User: The target is an ABM domain-containing protein from Actinomycetota, and the binder is an antibody Fv. How does the starting design sit on it?

Target: MARTRVKPENRAKLQEVFERQTAGRAVPGMVTAYTLYENEGDTAWLFAVFEDRASYEKNADDPAQNEQYVEYRALMEDEPEWHDGEIETM

Starting design: VH: QVQLVQSGAEVKKPGSSVKVSCKASGGTFSGSVVSWVRQAPGQGLEWMGGINPTSGTTNYAQKFQGRVTITADESTSTAYMELSSLRSEDTAVYYCARHRLFPGKAFGIWGQGTMVTVSS VL: DIQMTQSPSTLSASVGDRVTITCRASRDIGYNLAWYQQKPGKAPKLLIYLALFLRSGVPSRFSGSGSGTEFTLTISSLQPDDFATYYCQQVYDTSGTTFGGGTKVEIK

The two are predicted to dock like this:
């Protein structure tokens, strides 16, 4: 999970980047992803949920992920605050 | 804020070994790799190797393969670097540094450095 | 191993000068490059990651550019605090990351 700022005019661009980079293909090991835009201000929360820690780490290690990430980072006002963790279902 | 705190300076004789520790304070190594980088007096930075503390996966620079052993104890959030068969050329400051697996893989957090002096 | 060649090795400049430091990779590394600042007796400090982006808290007078094999660190108006040694690092090969030889920026 990451917290950052995305100006309103860049929100649609962020979605376009995600759709183009995934091209409708499943990301190996990814269960789901969300973007939450806070009701006030420019704060955005980016979520990526993986099946397990191993699939997350395999995805994270891929050098191509850094190349793809550059497009997302260019749309953010701030360096993201990263929060990695385990998800428990209620 | 995570900080990396290293063990103190050491003076060693040629042929001996040194083991330097690197403890994470204010956090853990989760989702990260801990690397060891050395710098001889007046010289540049030289990567020695690294460990993913969660998986135990290690990588070593070819120059140090066979002489360096990097380990981690996730329960104490501490990484270790042991360099064997020390020579005077191994006199350097040894840093630990941490990077996230993603993104960027840049060394965002560094320990204060540990001076290791090898002299007869 | 991916070789990183930094130039110049030493650079003399005055406060207020625009400073440019170059780093060249022996192969295409995309944006997988970081820049560090190091002062004597101190650990390196991350300035720029992914070739382009400032680390949080780094002054905006620092900027990075380039991709592939050629990269540049620019200081738009040199300040007294900026006299230091600068290193690039390739992070493309995480099993064998390498640093450039460094560029020392000195007072003219």
């Amino acid at each position: 999970m990451a917290r950052t700022r995305v100006k309103p005019e860049n929100r649609a661009k962020l979605q376009e980047v995600f759709e183009r980079q995934t091209a409708g293909r499943a990301v190996p090991g990814m269960v789901t992803a969300y973007t939450l835009y806070e009701n006030e201000g420019d704060t955005a929360w980016l979520f990526a949920v993986f099946e397990d820690r191993a699939s997350y780490e395999k995805n994270a290690d891929d050098p191509a992920q850094n190349e793809q990430y550059v497009e997302y980072r260019a749309l953010m006002e701030d360096e993201p605050e990263w929060h990695d963790g385990e998800i428990e279902t209620m | 804020q995570v900080q990396l705190v290293q063990s103190g300076a050491e003076v060693k004789k040629p042929g001996s070994s040194v083991k330097v520790s690197c403890k994470a304070s204010g956090g853990t190594f989760s989702g990260s790799v801990v690397s060891w980088v050395r710098q001889a007096p007046g010289q540049g930075l030289e990567w020695m190797g690294g460990i993913n503390p969660t998986s135990g996966t290690t990588n070593y620079a070819q120059k140090f393969q066979g002489r360096v052993t990097i380990t981690a104890d996730e329960s104490t959030s501490t990484a270790y670097m042991e360099l064997s068969s020390l020579r005077s050329e191994d006199t350097a400051v040894y840093y630990c540094a941490r990077h996230r697996l993603f993104p960027g893989k840049a060394f965002g957090i560094w320990g204060q450095g540990t001076m290791v002096t090898v002299s007869s | 191993d991916i070789q990183m060649t930094q130039s110049p090795s030493t650079l003399s400049a005055s406060v207020g000068d625009r400073v440019t430091i170059t780093c060249r990779a022996s192969r295409d590394i995309g944006y997988n490059l970081a820049w560090y600042q190091q002062k004597p007796g101190k650990a390196p400090k991350l300035l720029i990651y992914l070739a382009l982006f400032l680390r949080s808290g780094v002054p905006s007078r620092f900027s990075g550019s380039g991709s592939g094999t050629e990269f540049t660190l620019t200081i738009s108006s040199l300040q007294p605090d900026d006299f230091a040694t600068y290193y690039c690092q390739q992070v493309y090969d995480t099993s064998g990351t390498t640093f450039g030889g460094g560029t020392k920026v000195e007072i003219k």

Reply: All structures and binding effects here are computed estimates, untested by experiment. Numbering runs sequentially along each chain.

CDR-H3, from VH R100 to K105, lies across target residues including A60, N66, Y69, W82 and D84. VL Y31, N32, L50 and F53 follow the target's helical surface from N66 to A74. On either side, VH N52 reaches target E57 and VL R55 pairs with target E79.

User: The first candidate is VL Y92K, in CDR-L3, where tyrosine rests against target P63. What's the effect on binding?

Reply: Neutral, as predicted. Lysine finds no lasting contact, which suggests that the ring's contact with proline adds little. The start remains the running best.

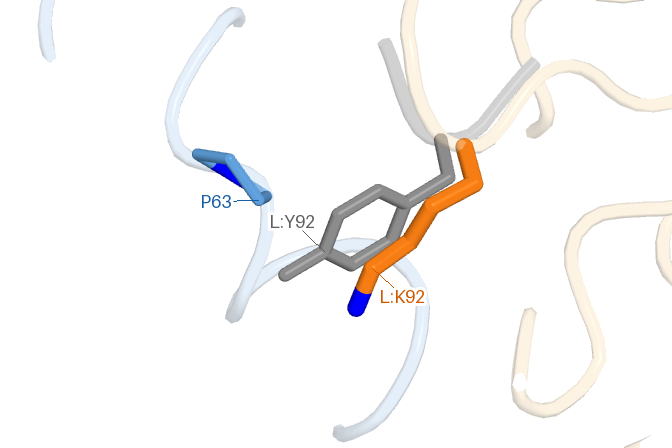
VL Y92K near target P63, with the old side chain gray, the new one orange and target residues blue. These views use one predicted model apiece and draw its polar contacts as dashes; some don't hold up in repeat predictions, and the text doesn't count them.

User: VH R100 hydrogen-bonds to target Y56, lies against W82 and forms a salt bridge with D84. Should I expect R100L to leave binding intact, or change it?

Reply: Expect a change, much for the worse. The candidate cannot be placed reliably, so its contacts are unknown. Losing arginine's reach and polar bonding is a plausible cause. R100 stays.

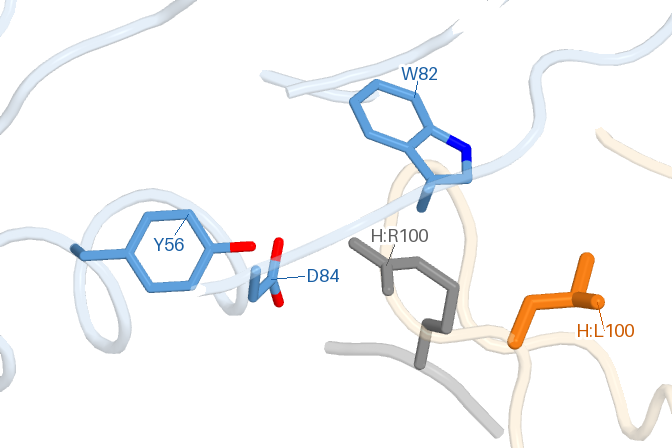
VH R100L with target Y56, W82 and D84.

User: VH K105 hydrogen-bonds to the backbone of target A60 and touches D61. Would ordering K105R give me a better binder?

Reply: No, a predicted equivalent. Arginine bonds to the backbone of target D61 and touches P63, apparently an even trade in this setting. Lysine stays.

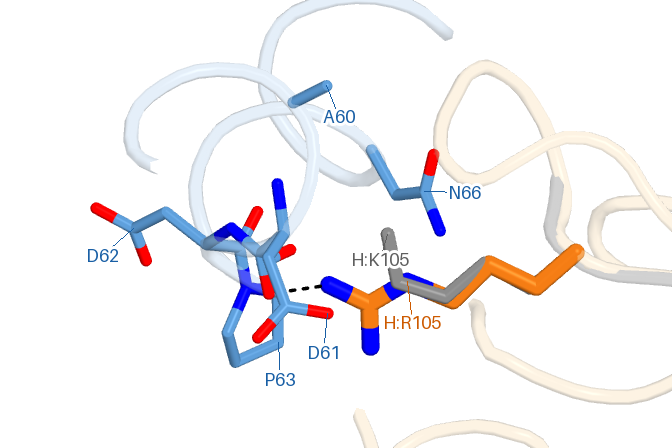
VH K105R with target A60, D61 and P63.

User: VL L50, in CDR-L2, nestles against target N66, Y69 and V70. What does L50F do to the strength of the complex?

Reply: It is predicted to weaken it. The modelled placement is too uncertain to give contacts, though a larger, rigid ring may fit this stretch of helix poorly. Leucine stays.

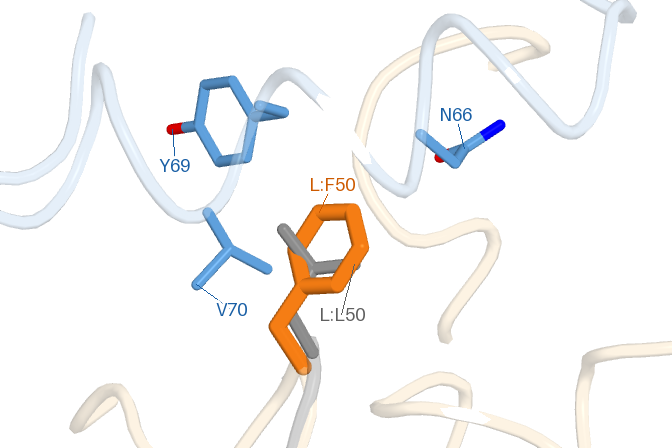
VL L50F with target N66, Y69 and V70.

User: VH F29, in CDR-H1, has no consistent contact with the target. What's the effect of F29L?

Reply: Neutral, by prediction. Leucine makes no lasting contact either, so the position probably matters little to the interface. The mutation is not kept.

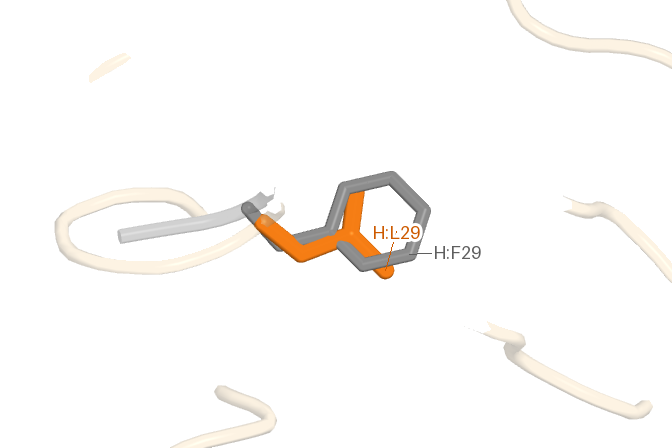
VH F29L, with no target residue near enough to draw.

User: VH N52, in CDR-H2, hydrogen-bonds to target E57. VL framework residue Y49 bonds to target R73 and touches E79, while VL L54, in CDR-L2, grazes both. Should VH N52R + VL Y49D + VL L54G leave binding intact, or change it?

Reply: Change it for the better, the prediction says, making this the running best. VH R52 forms salt bridges with target E57 and D61. VL D49 has no stable contact, and VL G54 only brushes target R73. A long, positive side chain spanning two acids could explain the gain, but no mutation is isolated, so all three carry forward without individual credit.

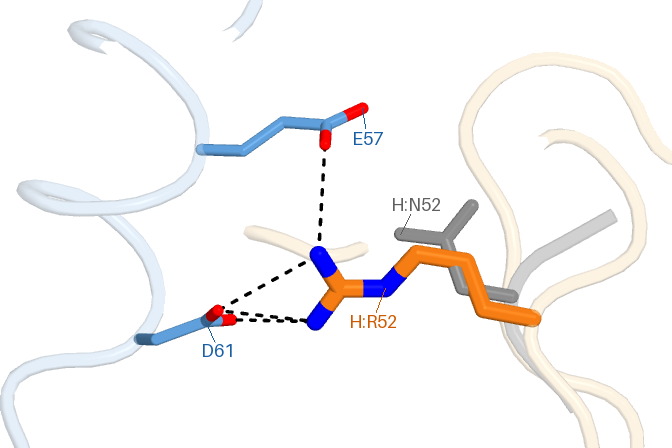
VH N52R with target E57 and D61.

User: In that design, VL N32 of CDR-L1 hydrogen-bonds to target N66. Would ordering N32L give me a better binder than I have now?

Reply: No, the expected binding is about equal. Leucine lies against target P63 and N66. Elsewhere, target N66 gains contact with VH F102 and loses it with VL L50, and VH K105 forms a salt bridge with target D61. The gains may offset the lost bond. Asparagine stays.

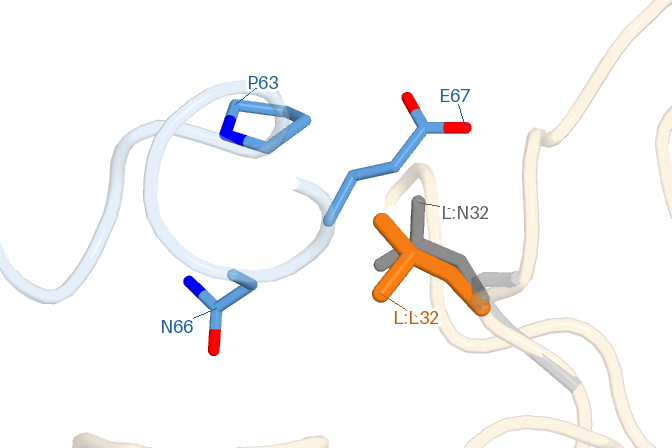
VL N32L with target P63, N66 and E67.

User: In CDR-L2, VL F53 covers target V70, R73 and A74, and the VL S56 backbone bonds to target E79. VL Y92 touches target P63. What does VL F53V + S56Q + Y92S do to the strength of the complex?

Reply: It weakens it greatly in the prediction, so none is kept. V53 retains only target R73, Q56 preserves the backbone bond, and S92 hardly reaches P63. VH L101 and K105 gain contacts with target A60 and D61, respectively. Since the earlier loss of the Y92 ring is tolerated, reduced coverage at VL 53 is the likeliest cause, though not an isolated one.

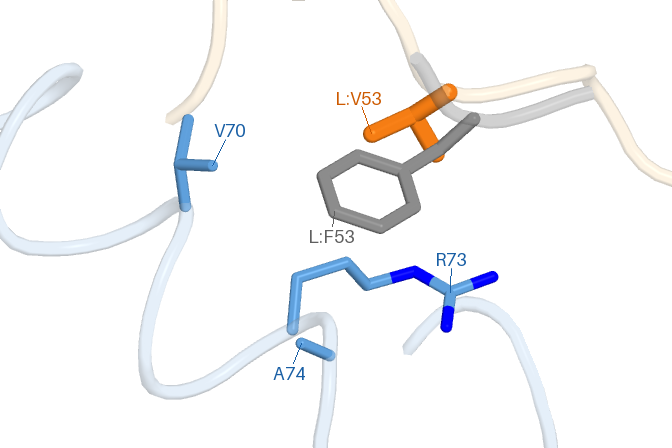
VL F53V with target V70, R73 and A74.

User: VL Y92F takes just the hydroxyl off the ring that meets target P63. What's the effect?

Reply: Neutral, as computed. Phenylalanine keeps the contact with P63, so the hydroxyl seems dispensable. The running best keeps tyrosine.

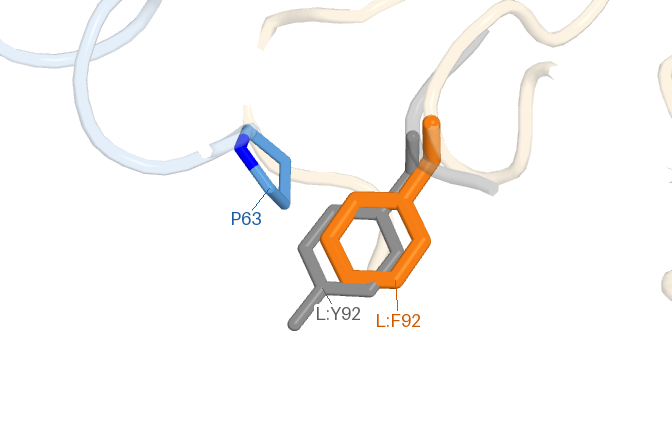
VL Y92F with target P63.

User: VH G104 bonds through its backbone to target N66, VL G30 in CDR-L1 skims target E67, and VL F53 covers target V70, R73 and A74. Should I expect VH G104S + VL G30Y + VL F53W to leave binding intact?

Reply: Expect a change for the worse. S104 loses the bond, Y30 leans on E67, and W53 keeps the same partners. VL L50 also loses target V70, and VL D49 comes near the similarly negative target E79. Glycine may allow a loop shape that serine disfavors, or the larger rings may shift VL; this candidate cannot separate those causes. None carries forward.

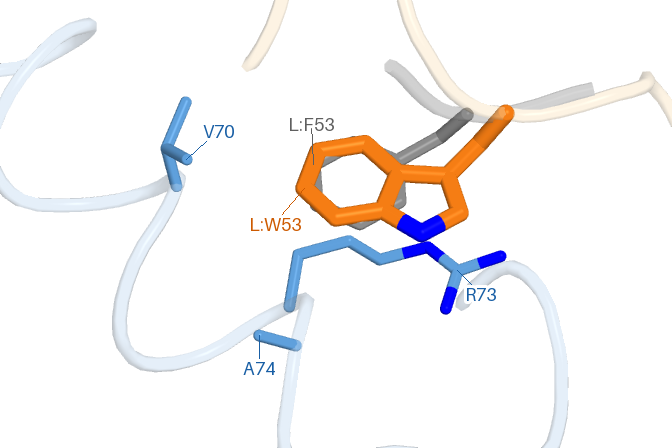
VL F53W with target V70, R73 and A74.

User: VL R55, in CDR-L2, lies against target E79 and forms a salt bridge with it. Would R55H give me a better binder?

Reply: No, an equivalent one, by prediction. Histidine still touches E79 and hydrogen-bonds to it, although VL D49 again approaches that acid. A polar partner seems sufficient here. Arginine stays.

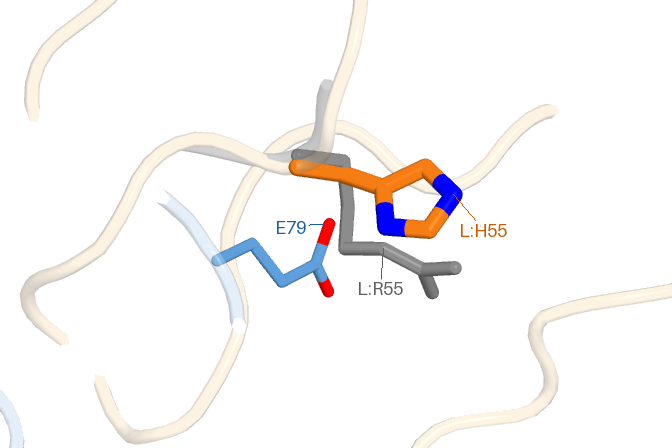
VL R55H with target E79.

User: VH F102, in CDR-H3, sits among target A60, Q65, Y69 and W82. What does F102N do to the strength of the complex?

Reply: It strengthens it, as modelled, and joins the running best. Asparagine keeps contact with target W82 and hydrogen-bonds to D84, which loses its salt bridge with VH R100. VH L101 now reaches target Y56 and A60, and VH P103 reaches target Q65. The smaller residue probably lets its neighbors settle closer while adding a polar bond of its own.

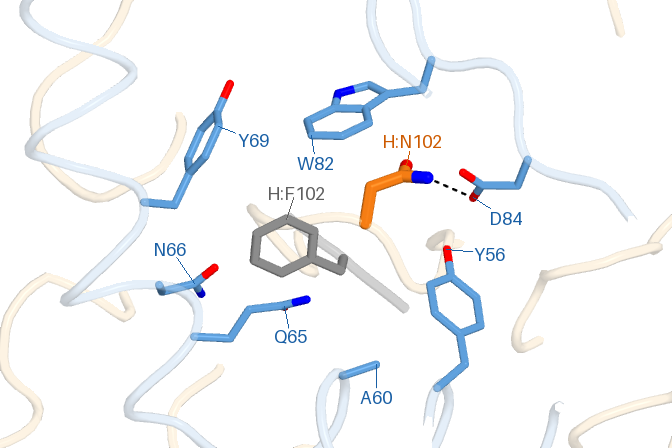
VH F102N with target Y56, A60, Q65, Y69, W82 and D84.

User: In CDR-L1, VL I29 grazes target E67, while VL Y31 bonds to E67 through its backbone and touches both it and V70. VL L50 meets target N66, Y69 and V70. What's the effect of VL I29V + Y31W + L50D?

Reply: Negative, and the predicted loss is large. V29 has no lasting contact, W31 keeps its packing without the bond, and D50 bonds to N66 and touches V70 but leaves Y69. VH N102 loses target W82 and D84, and VH L101 loses target A60, though the VH R100 salt bridge returns. Placing a charge against a largely nonpolar patch may be costly, but the blame cannot be assigned to one mutation. All are dropped.

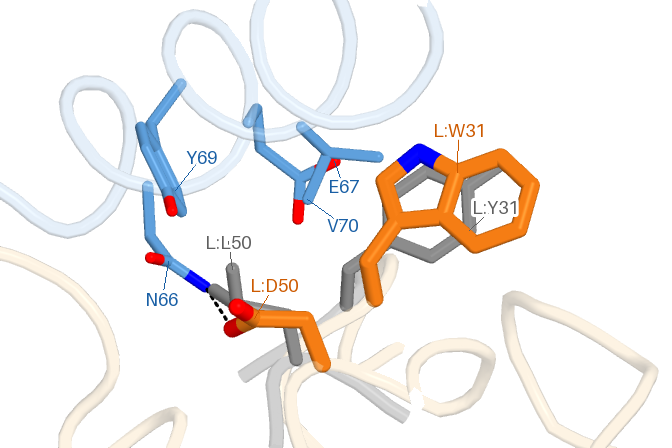
VL L50D and Y31W with target N66, E67, Y69 and V70.

User: VH K105 now touches target A60 and hydrogen-bonds to its backbone and to Q65. On this running best, should K105R leave binding intact, or change it?

Reply: Change it, with far worse binding predicted. Arginine again moves to target P63 and the D61 backbone, and VL N32 loses its packing against target P63 and N66. The same mutation is neutral on the starting design, but lysine now has a Q65 bond to lose, and the resettled loop may leave less room. Lysine stays.

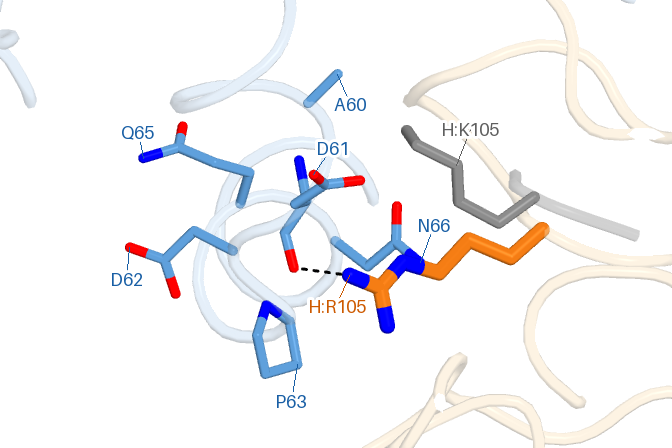
VH K105R with target A60, D61, P63, Q65 and N66.

User: VL L50 still rests against target N66, Y69 and V70. Would ordering L50F on this background give me a better binder?

Reply: No, a far worse one is predicted. Phenylalanine keeps those partners, but VH contacts shift: R52 loses packing against target E57, L101 loses target A60, N102 trades target W82 for Y56 and A60, and R100 regains target D84. The local contacts don't explain the loss; extra bulk may alter how the whole Fv sits. Leucine stays.

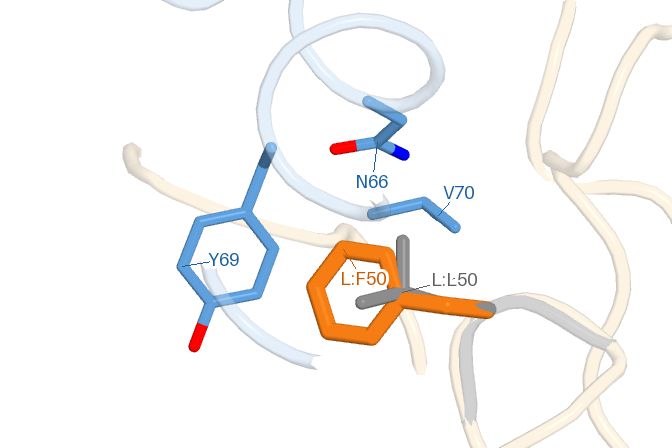
VL L50F with target N66, Y69 and V70.

User: VH N102 touches target W82 and hydrogen-bonds to D84. What does N102Y do to the strength of the complex?

Reply: It weakens it, as computed. Like phenylalanine, tyrosine lies among target A60, Q65, Y69 and W82, and the VH R100 salt bridge returns. VH L101 and P103 give up their added contacts, supporting the idea that a ring here holds its neighbors away. Asparagine stays.

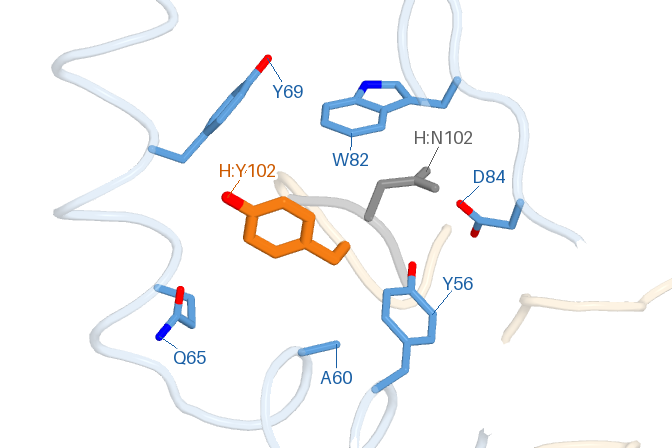
VH N102Y with target Y56, A60, Q65, Y69, W82 and D84.

User: Which design comes out best overall?

Reply: The one carrying VH N52R + VH F102N + VL Y49D + VL L54G. It is predicted to bind far better than the start, and its interface is modelled with confidence.

Final design: VH: QVQLVQSGAEVKKPGSSVKVSCKASGGTFSGSVVSWVRQAPGQGLEWMGGIRPTSGTTNYAQKFQGRVTITADESTSTAYMELSSLRSEDTAVYYCARHRLNPGKAFGIWGQGTMVTVSS VL: DIQMTQSPSTLSASVGDRVTITCRASRDIGYNLAWYQQKPGKAPKLLIDLALFGRSGVPSRFSGSGSGTEFTLTISSLQPDDFATYYCQQVYDTSGTTFGGGTKVEIK

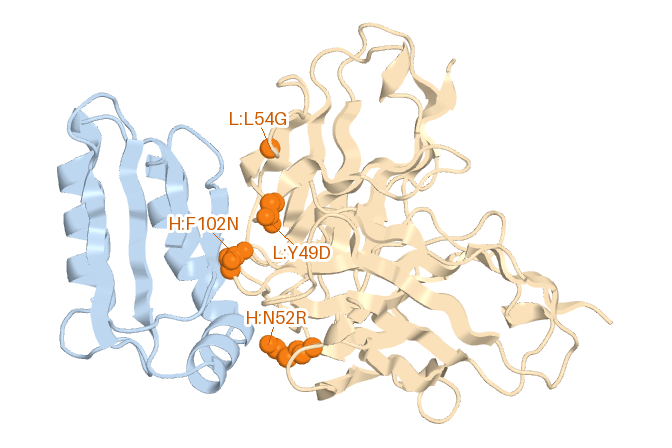
The whole final complex, with the target pale blue, the binder pale orange and side chains that differ from the start as orange spheres.

User: What does this target want from a binder?

Reply: The predictions favor a close-fitting CDR-H3. That means arginine at VH 100, which ends up bonding to the backbone of target W82, and a small polar asparagine at VH 102 facing target D84, flanked by nonpolar L101 and P103. VH G104 offers its backbone to target N66, and lysine at VH 105 suits target A60 and Q65. Arginine at VH 52 complements acidic target E57 and D61, although its benefit is seen only together with VL D49 and G54.

Along the target helix, they favor leucine at VL 50 and, on the weaker evidence of combined mutations, aromatic VL Y31 and F53. VL 32, 55 and 92 tolerate the single mutations tried.

They argue against leucine at VH 100, aromatic rings at VH 102, phenylalanine and possibly an acid at VL 50, and arginine at VH 105 in the final setting. A mutation that looks harmless on one design can become costly once its neighbors change.